# Tuning a nanobody against a DUF2442 protein

A histidine on a strand is the landmark of this site on a bacterial DUF2442 domain-containing protein. The site also takes in a second strand, a short helical stretch and loops bearing two aspartates.

Target sequence: MLQPKVTAVKPLPDYKLLLDFETGEKKIFDVGPYIQGDWYGKLRDISVFHTVHIAGHTVAWADGQDIAPHELYDDSVPAS

Starting nanobody: QVQLQESGGGLVQAGGSLRLSCAASGSLANFLALGWYRQAPGKQRELVAAILSNGKLLYANSVKGRFTISRDNAANTVYLQMNSLKPEDTAVYYCNVILLLRPYVAEAYWGQGTQVTVSS

The two are predicted to dock like this:
Amino acid sequence: MLQPKVTAVKPLPDYKLLLDFETGEKKIFDVGPYIQGDWYGKLRDISVFHTVHIAGHTVAWADGQDIAPHELYDDSVPAS
Amino acid sequence: QVQLQESGGGLVQAGGSLRLSCAASGSLANFLALGWYRQAPGKQRELVAAILSNGKLLYANSVKGRFTISRDNAANTVYLQMNSLKPEDTAVYYCNVILLLRPYVAEAYWGQGTQVTVSS
């Protein structure tokens, strides 16, 4: 099953994202556990973190990191 | 909304230099990042250099010290000065901008690409 498309992404404090999906769902995803190592560790820089943008079924950052669509959708929690 | 046109690519011998230009039509006022990516045959597209909205510069490790990104706000143009070119720099180079279109709706826009070929 293909996860829903992302229609909005807001960077929040503490490396979290507020996500809107095409289903109308609003969910919060915690990027913090990903921010390790050389590649994803670059996201610790808040100026890089704030480049997050919509990338179809997921989000991406200017450096090229993204999140697997099933992880983004399934591991996020309802915002309301 | 924004169209990007790259120029300045071509064939150059190893050790040589090229300057790529990216002319933007449309506003870049709400950019989150402006930059250059490249894609070599059989490889994924990778970031080469970017200017973030706060002025911070990002460079791929493979190009640090050799490439310089800059912009001319008045000309609405982004540049990539490429020095000490190596055969492994051979790729299609794409201009990219990440724009905040509306609150929380940020998207990436791409140019058509310009070929850079570095012969040994």

Every structure and outcome here comes from computer models, with nothing measured. Numbering runs sequentially along each chain, and residues are the nanobody's unless marked as the target's.

At the start, CDR3 forms backbone hydrogen bonds from Y104 to target V9 and from A106 to target I54, while I98 and A106 rest against target H53. L32, L52 and L58 cover the helix, and K56 forms a salt bridge with target D45. Framework Y37 and L47 meet target A62 and D63. Each mutant is built on and compared with the template, the best design so far.

## 1. What do F31->Y and L52->Y do?

Result: The mutant is a far poorer predicted binder. In CDR2, L52 lies against target S47 and V48, while CDR1's F31 has no stable contact. Tyrosine adds bulk at 52, but the mutant cannot be placed reliably, so the cause is unclear.

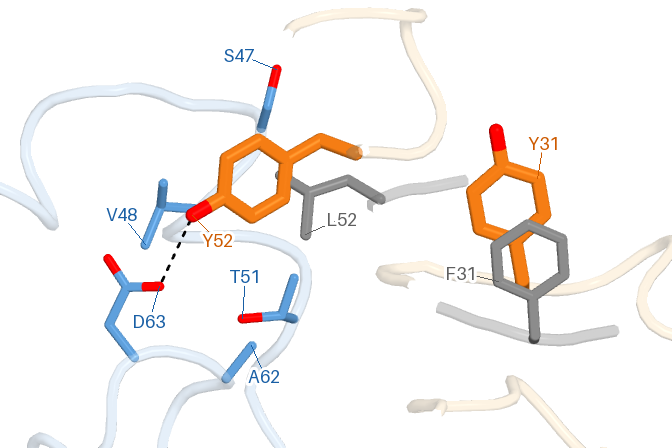
L52->Y and F31->Y are shown with target S47, V48 and T51, with old side chains gray, new ones orange and target residues blue. Dashes in these pictures mark polar contacts in a single prediction; the text goes by what most predictions agree on, which may be fewer bonds.

## 2. How does L52->Y fare with K56->R?

Result: The pair is predicted to be very harmful. Arginine keeps the positive charge that K56 offers target D45, but without a trustworthy model, neither mutation can be blamed.

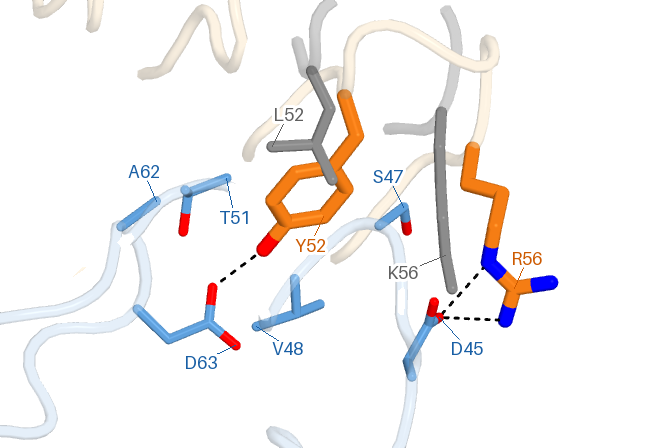
L52->Y and K56->R appear with target D45, S47 and V48.

## 3. What follows from L52->I, K56->E and Y104->W?

Result: This is a poorer predicted binder. E56 hydrogen bonds to target S47 but replaces the salt bridge with a negative charge beside target D45, a likely penalty. I52 trades target V48 for T51. W104 keeps the tyrosine's contacts, though neighboring V105 loses target I54.

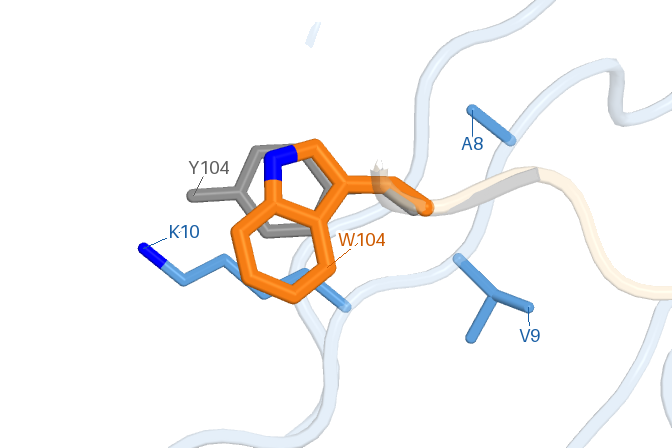
Y104->W is drawn with target A8, V9 and K10.

## 4. What about L52->N, A106->R and E107->S?

Result: Together they are predicted to be very harmful. No dependable complex emerges. A106 sits against target H53 with its backbone bonded to the strand, so a long arginine may not fit, though the other mutations could also be responsible.

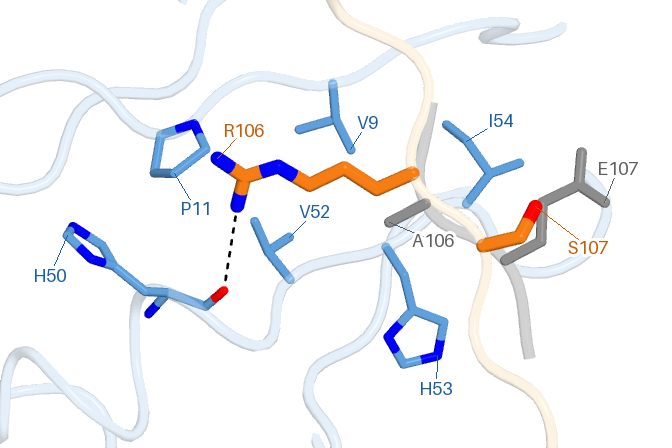
A106->R and E107->S appear with target H53 and I54.

## 5. How do L52->V, N54->K and A108->Q perform?

Result: They give a far poorer predicted binder, whose placement is uncertain. N54 and A108 only graze the target in the template. Shortening L52 might cost packing on the helix, but that is conjecture.

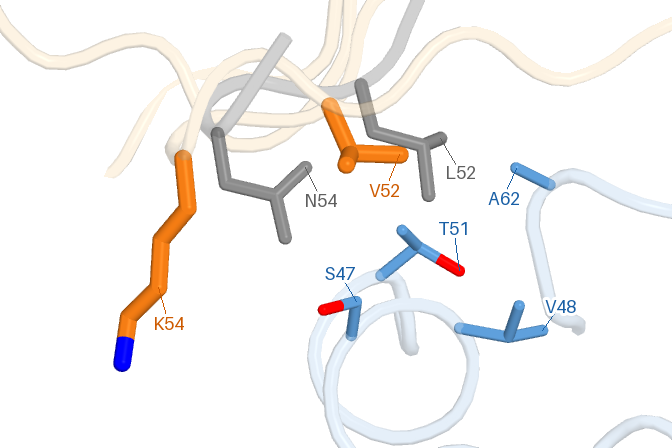
L52->V and N54->K are shown with target S47, V48 and T51.

## 6. What happens with L52->M, N54->I and A108->F?

Result: This set is predicted to be very harmful. It puts larger hydrophobic groups at marginal contacts with target S47 and H53, and a more flexible one at 52. No reliable structure shows which matters.

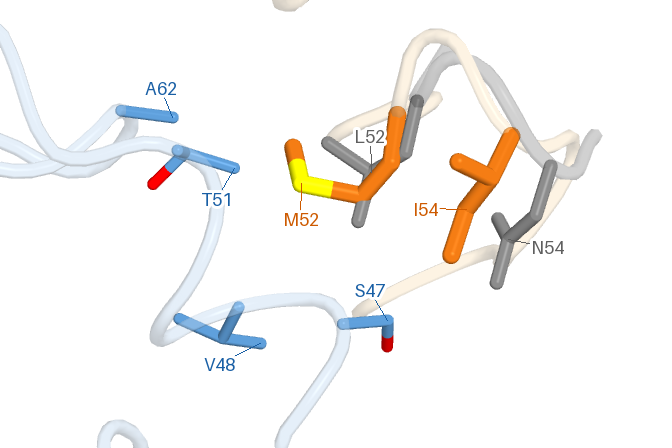
L52->M and N54->I are drawn with target S47, V48 and T51.

## 7. What do L101->E and E107->Y do?

Result: The mutant is a better predicted binder and becomes the template. In CDR3, E107 only brushes target H53 and I54, whereas Y107 packs against that isoleucine. An aromatic ring plausibly suits this nonpolar neighbor better than a carboxylate. Position 101 has no stable contact either way, though its new charge may contribute. Elsewhere, V105 gains target A8 and L52 loses target V48.

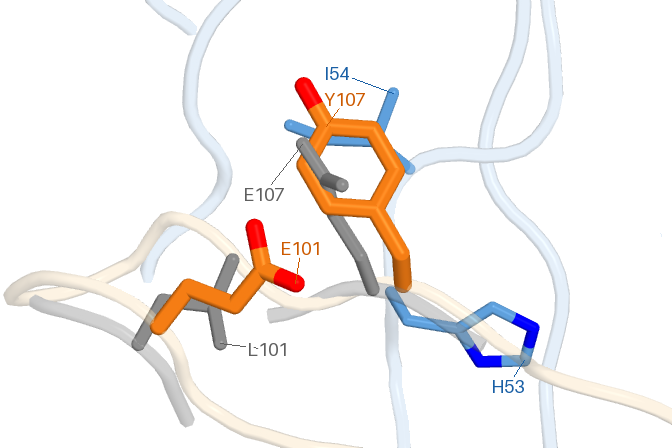
E107->Y and L101->E appear with target H53 and I54.

## 8. How does K56->R fare with Y107->V?

Result: The pair is predicted to be very harmful. R56 keeps the salt bridge to target D45 and adds packing and a hydrogen bond with target S47. The short V107 hardly reaches target I54, making that lost packing the likelier cause.

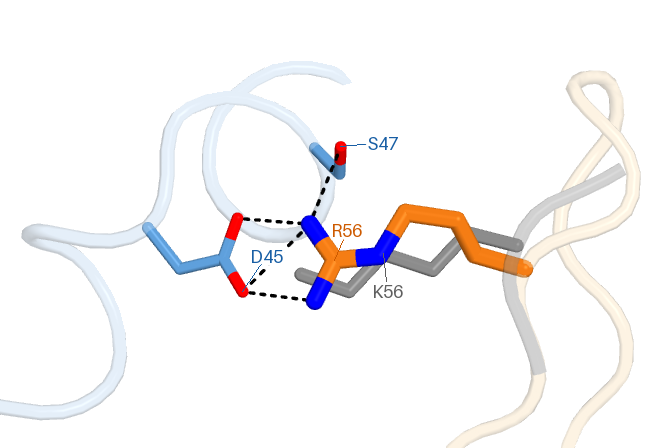
K56->R is shown with target D45 and S47.

## 9. What comes of L52->I, N54->I and K56->E?

Result: A far poorer predicted binder emerges. I52 adds contact with target T51, and the nanobody's I54 settles against target S47. However, E56 again faces target D45, and repulsion in place of a salt bridge probably outweighs the extra packing.

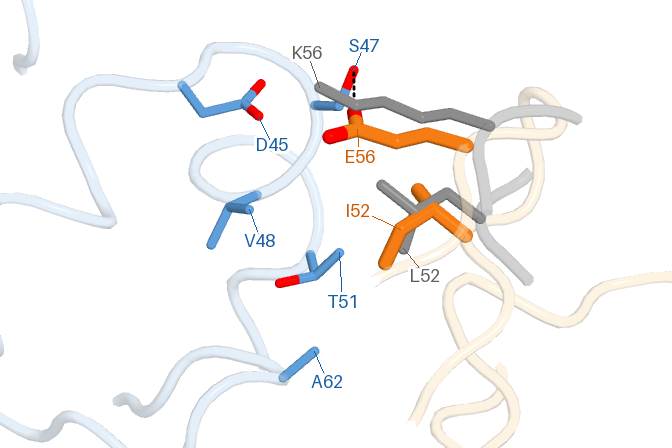
L52->I and K56->E appear with target D45, S47 and T51.

## 10. What about L32->E, K56->S and Y107->R?

Result: These mutations are predicted to be very harmful. Charges replace the side chains lying against target T51 and I54, and serine cannot form a salt bridge with target D45. Any of these could matter, as the modelled complex is too uncertain to read.

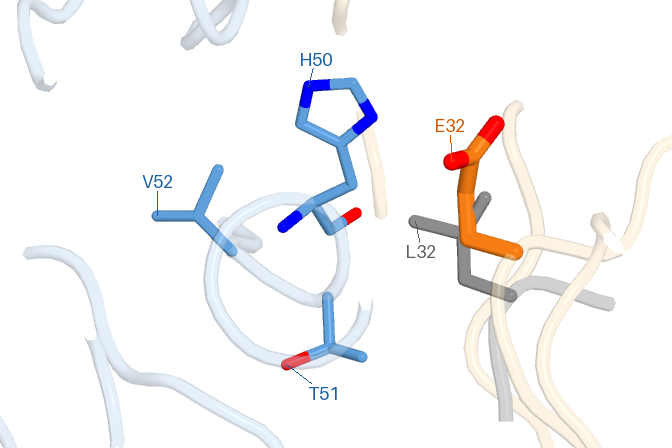
L32->E is drawn with target H50, T51 and V52.

## 11. What happens with L32->G and V105->Y?

Result: The mutant is a far poorer predicted binder. Glycine gives up L32's packing on target T51. Y105 spreads across target A8, V9, K10 and D20, and hydrogen bonds to target D20 and K26. The nanobody shifts, gaining some helix contacts, but Y104 loses its backbone bond and packing, and I98 leaves target A62. The new contacts apparently fail to repay those losses.

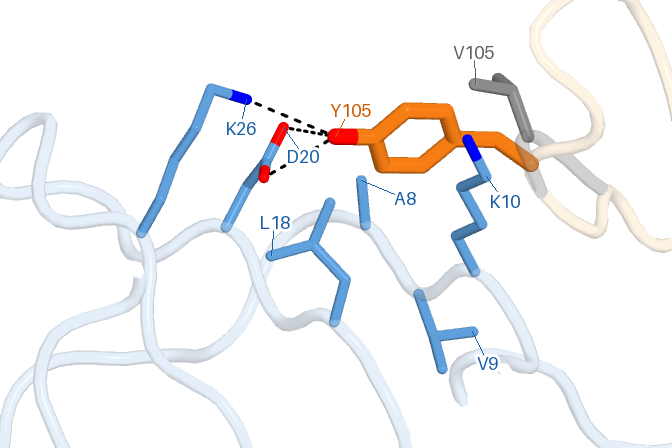
V105->Y is shown with target A8, K10, D20 and K26, with the old binder overlaid on the new pose.

## 12. How do A33->L and Y104->T perform?

Result: They are predicted to be very harmful, leaving no reliable placement. Leucine may crowd the spot where A33 skims target T51 and A62. Threonine, meanwhile, lacks the ring that Y104 can lay against target K10.

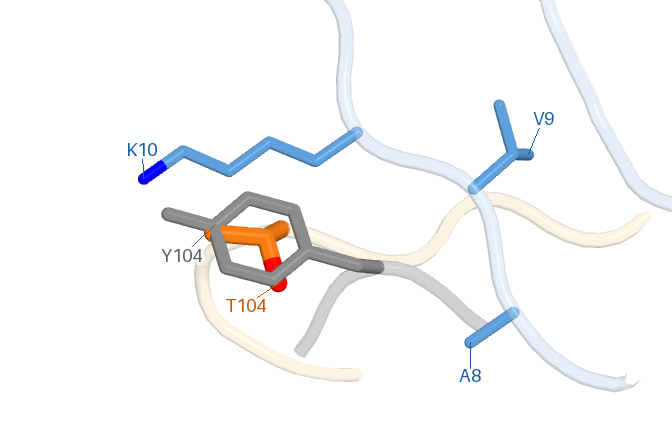
Y104->T appears with target A8, V9 and K10.

## 13. What follows from L32->I and R102->Y?

Result: This is a far poorer predicted binder. I32 meets target T51 as leucine does, and position 102 has no lasting contact before or after. The contacts do not explain the drop.

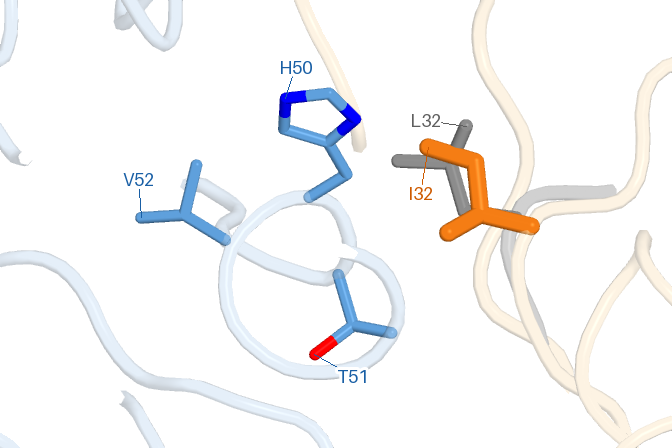
L32->I is drawn with target H50, T51 and V52.

## 14. What do F31->Y, L52->Y and K56->R do?

Result: The combination is predicted to be helpful, and all three mutations join the template. Y52 reaches target T51 as well as S47. R56 keeps the salt bridge to target D45 and hydrogen bonds to target S47, while Y31 makes no stable contact. Elsewhere, Y37 gains packing and a hydrogen bond with target D63, and A108 packs against target H53.

These same mutations fare badly in pairs in mutants 1 and 2. They may need one another, or the E101 and Y107 now present.

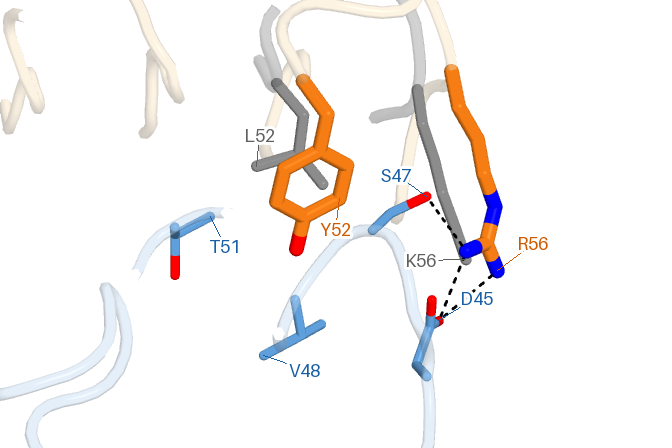
L52->Y and K56->R are shown with target D45, S47, V48 and T51.

## 15. What about Y104->L and Y107->L?

Result: The mutant is a far poorer predicted binder, with no dependable structure. The tyrosines rest against target K10 and I54. Leucine is hydrophobic too, but may be a poor substitute for a flat ring at either position.

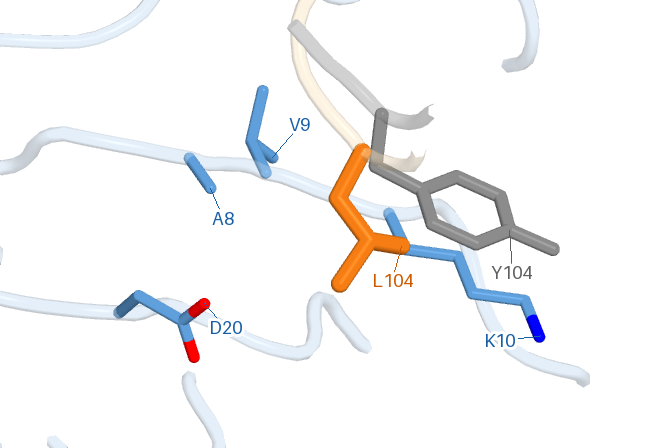
Y104->L appears with target A8, V9 and K10.

## 16. How does A106->I fare with Y107->F?

Result: The pair is predicted to be very harmful, and the nanobody's position becomes uncertain. Phenylalanine removes only a hydroxyl, so suspicion falls on the branched isoleucine, which could disturb the backbone bond to target I54. Neither mutation is tested alone.

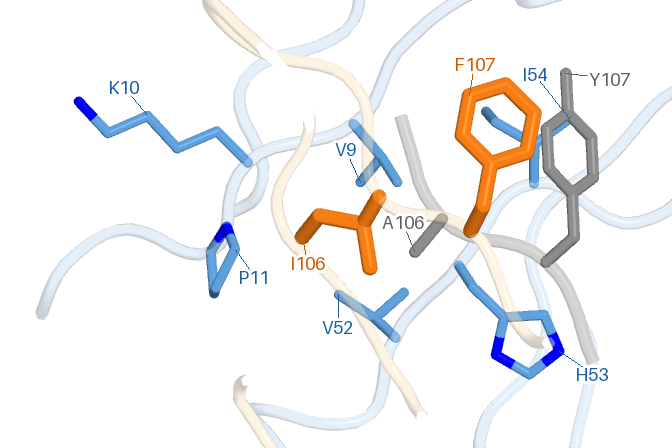
A106->I and Y107->F are drawn with target V52, H53 and I54.

## 17. What comes of A33->S and L100->E?

Result: A better predicted binder emerges, and both mutations are kept. A33 packs against target T51 in this template, whereas S33 only skims target T51 and A62. Position 100 has no stable contact in either form. The contacts offer no explanation for the gain.

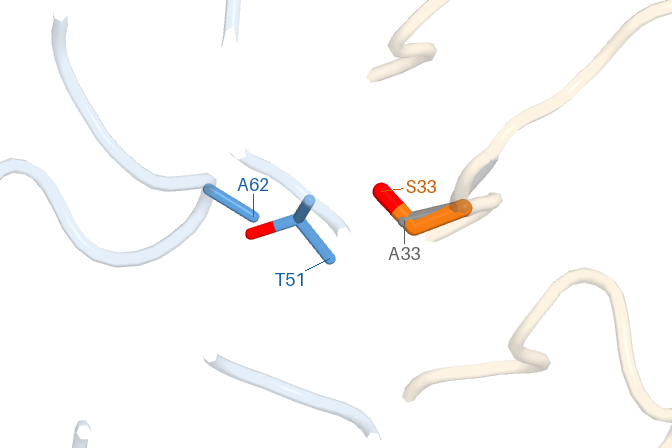
A33->S is shown with target T51 and A62.

## 18. What happens with Y52->L and V105->T?

Result: The changes are predicted to be very harmful. Y52 now spans target S47, V48 and T51, and leucine loses the last of these. T105 still meets target A8, but Y104 loses its backbone bond to target V9, and Y37 lets go of target D63. Either mutation might unsettle the wider interface.

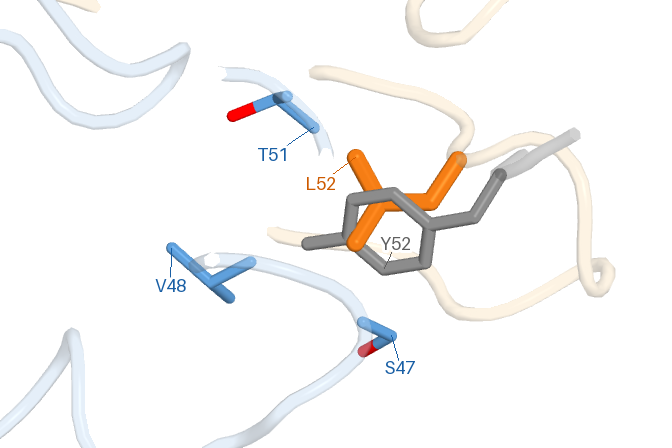
Y52->L appears with target S47, V48 and T51.

## What does this target want from a binder?

The best design is mutant 17, a far better predicted binder than the start. It carries F31->Y, A33->S, L52->Y, K56->R, L100->E, L101->E and E107->Y.

Final nanobody: QVQLQESGGGLVQAGGSLRLSCAASGSLANYLSLGWYRQAPGKQRELVAAIYSNGRLLYANSVKGRFTISRDNAANTVYLQMNSLKPEDTAVYYCNVILEERPYVAYAYWGQGTQVTVSS

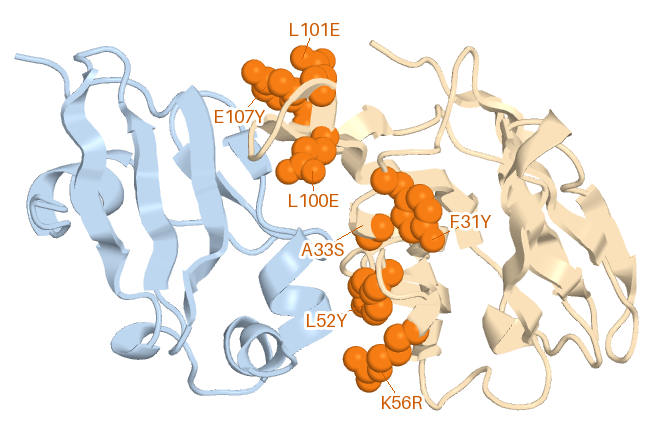
The final complex shows the target in pale blue and the nanobody in pale orange, with mutated side chains as orange spheres.

Along the strands, the predictions favor a CDR3 that keeps its backbone bonds from 104 to target V9 and from 106 to target I54. They favor tyrosines at 104 and 107 against target K10 and I54, a compact valine at 105, and I98 with small alanines at 106 and 108 around target H53.

At the helix and loops, they favor a positive side chain at 56 for target D45 and framework Y37 against target A62 and D63. Tyrosine at 52 covers the helix, but is favored only alongside the other retained mutations.

They argue against a negative charge at 56, extra bulk at 105 or 106, and losing the tyrosine at 104 or 107. Because every mutant combines mutations, these preferences remain inferences.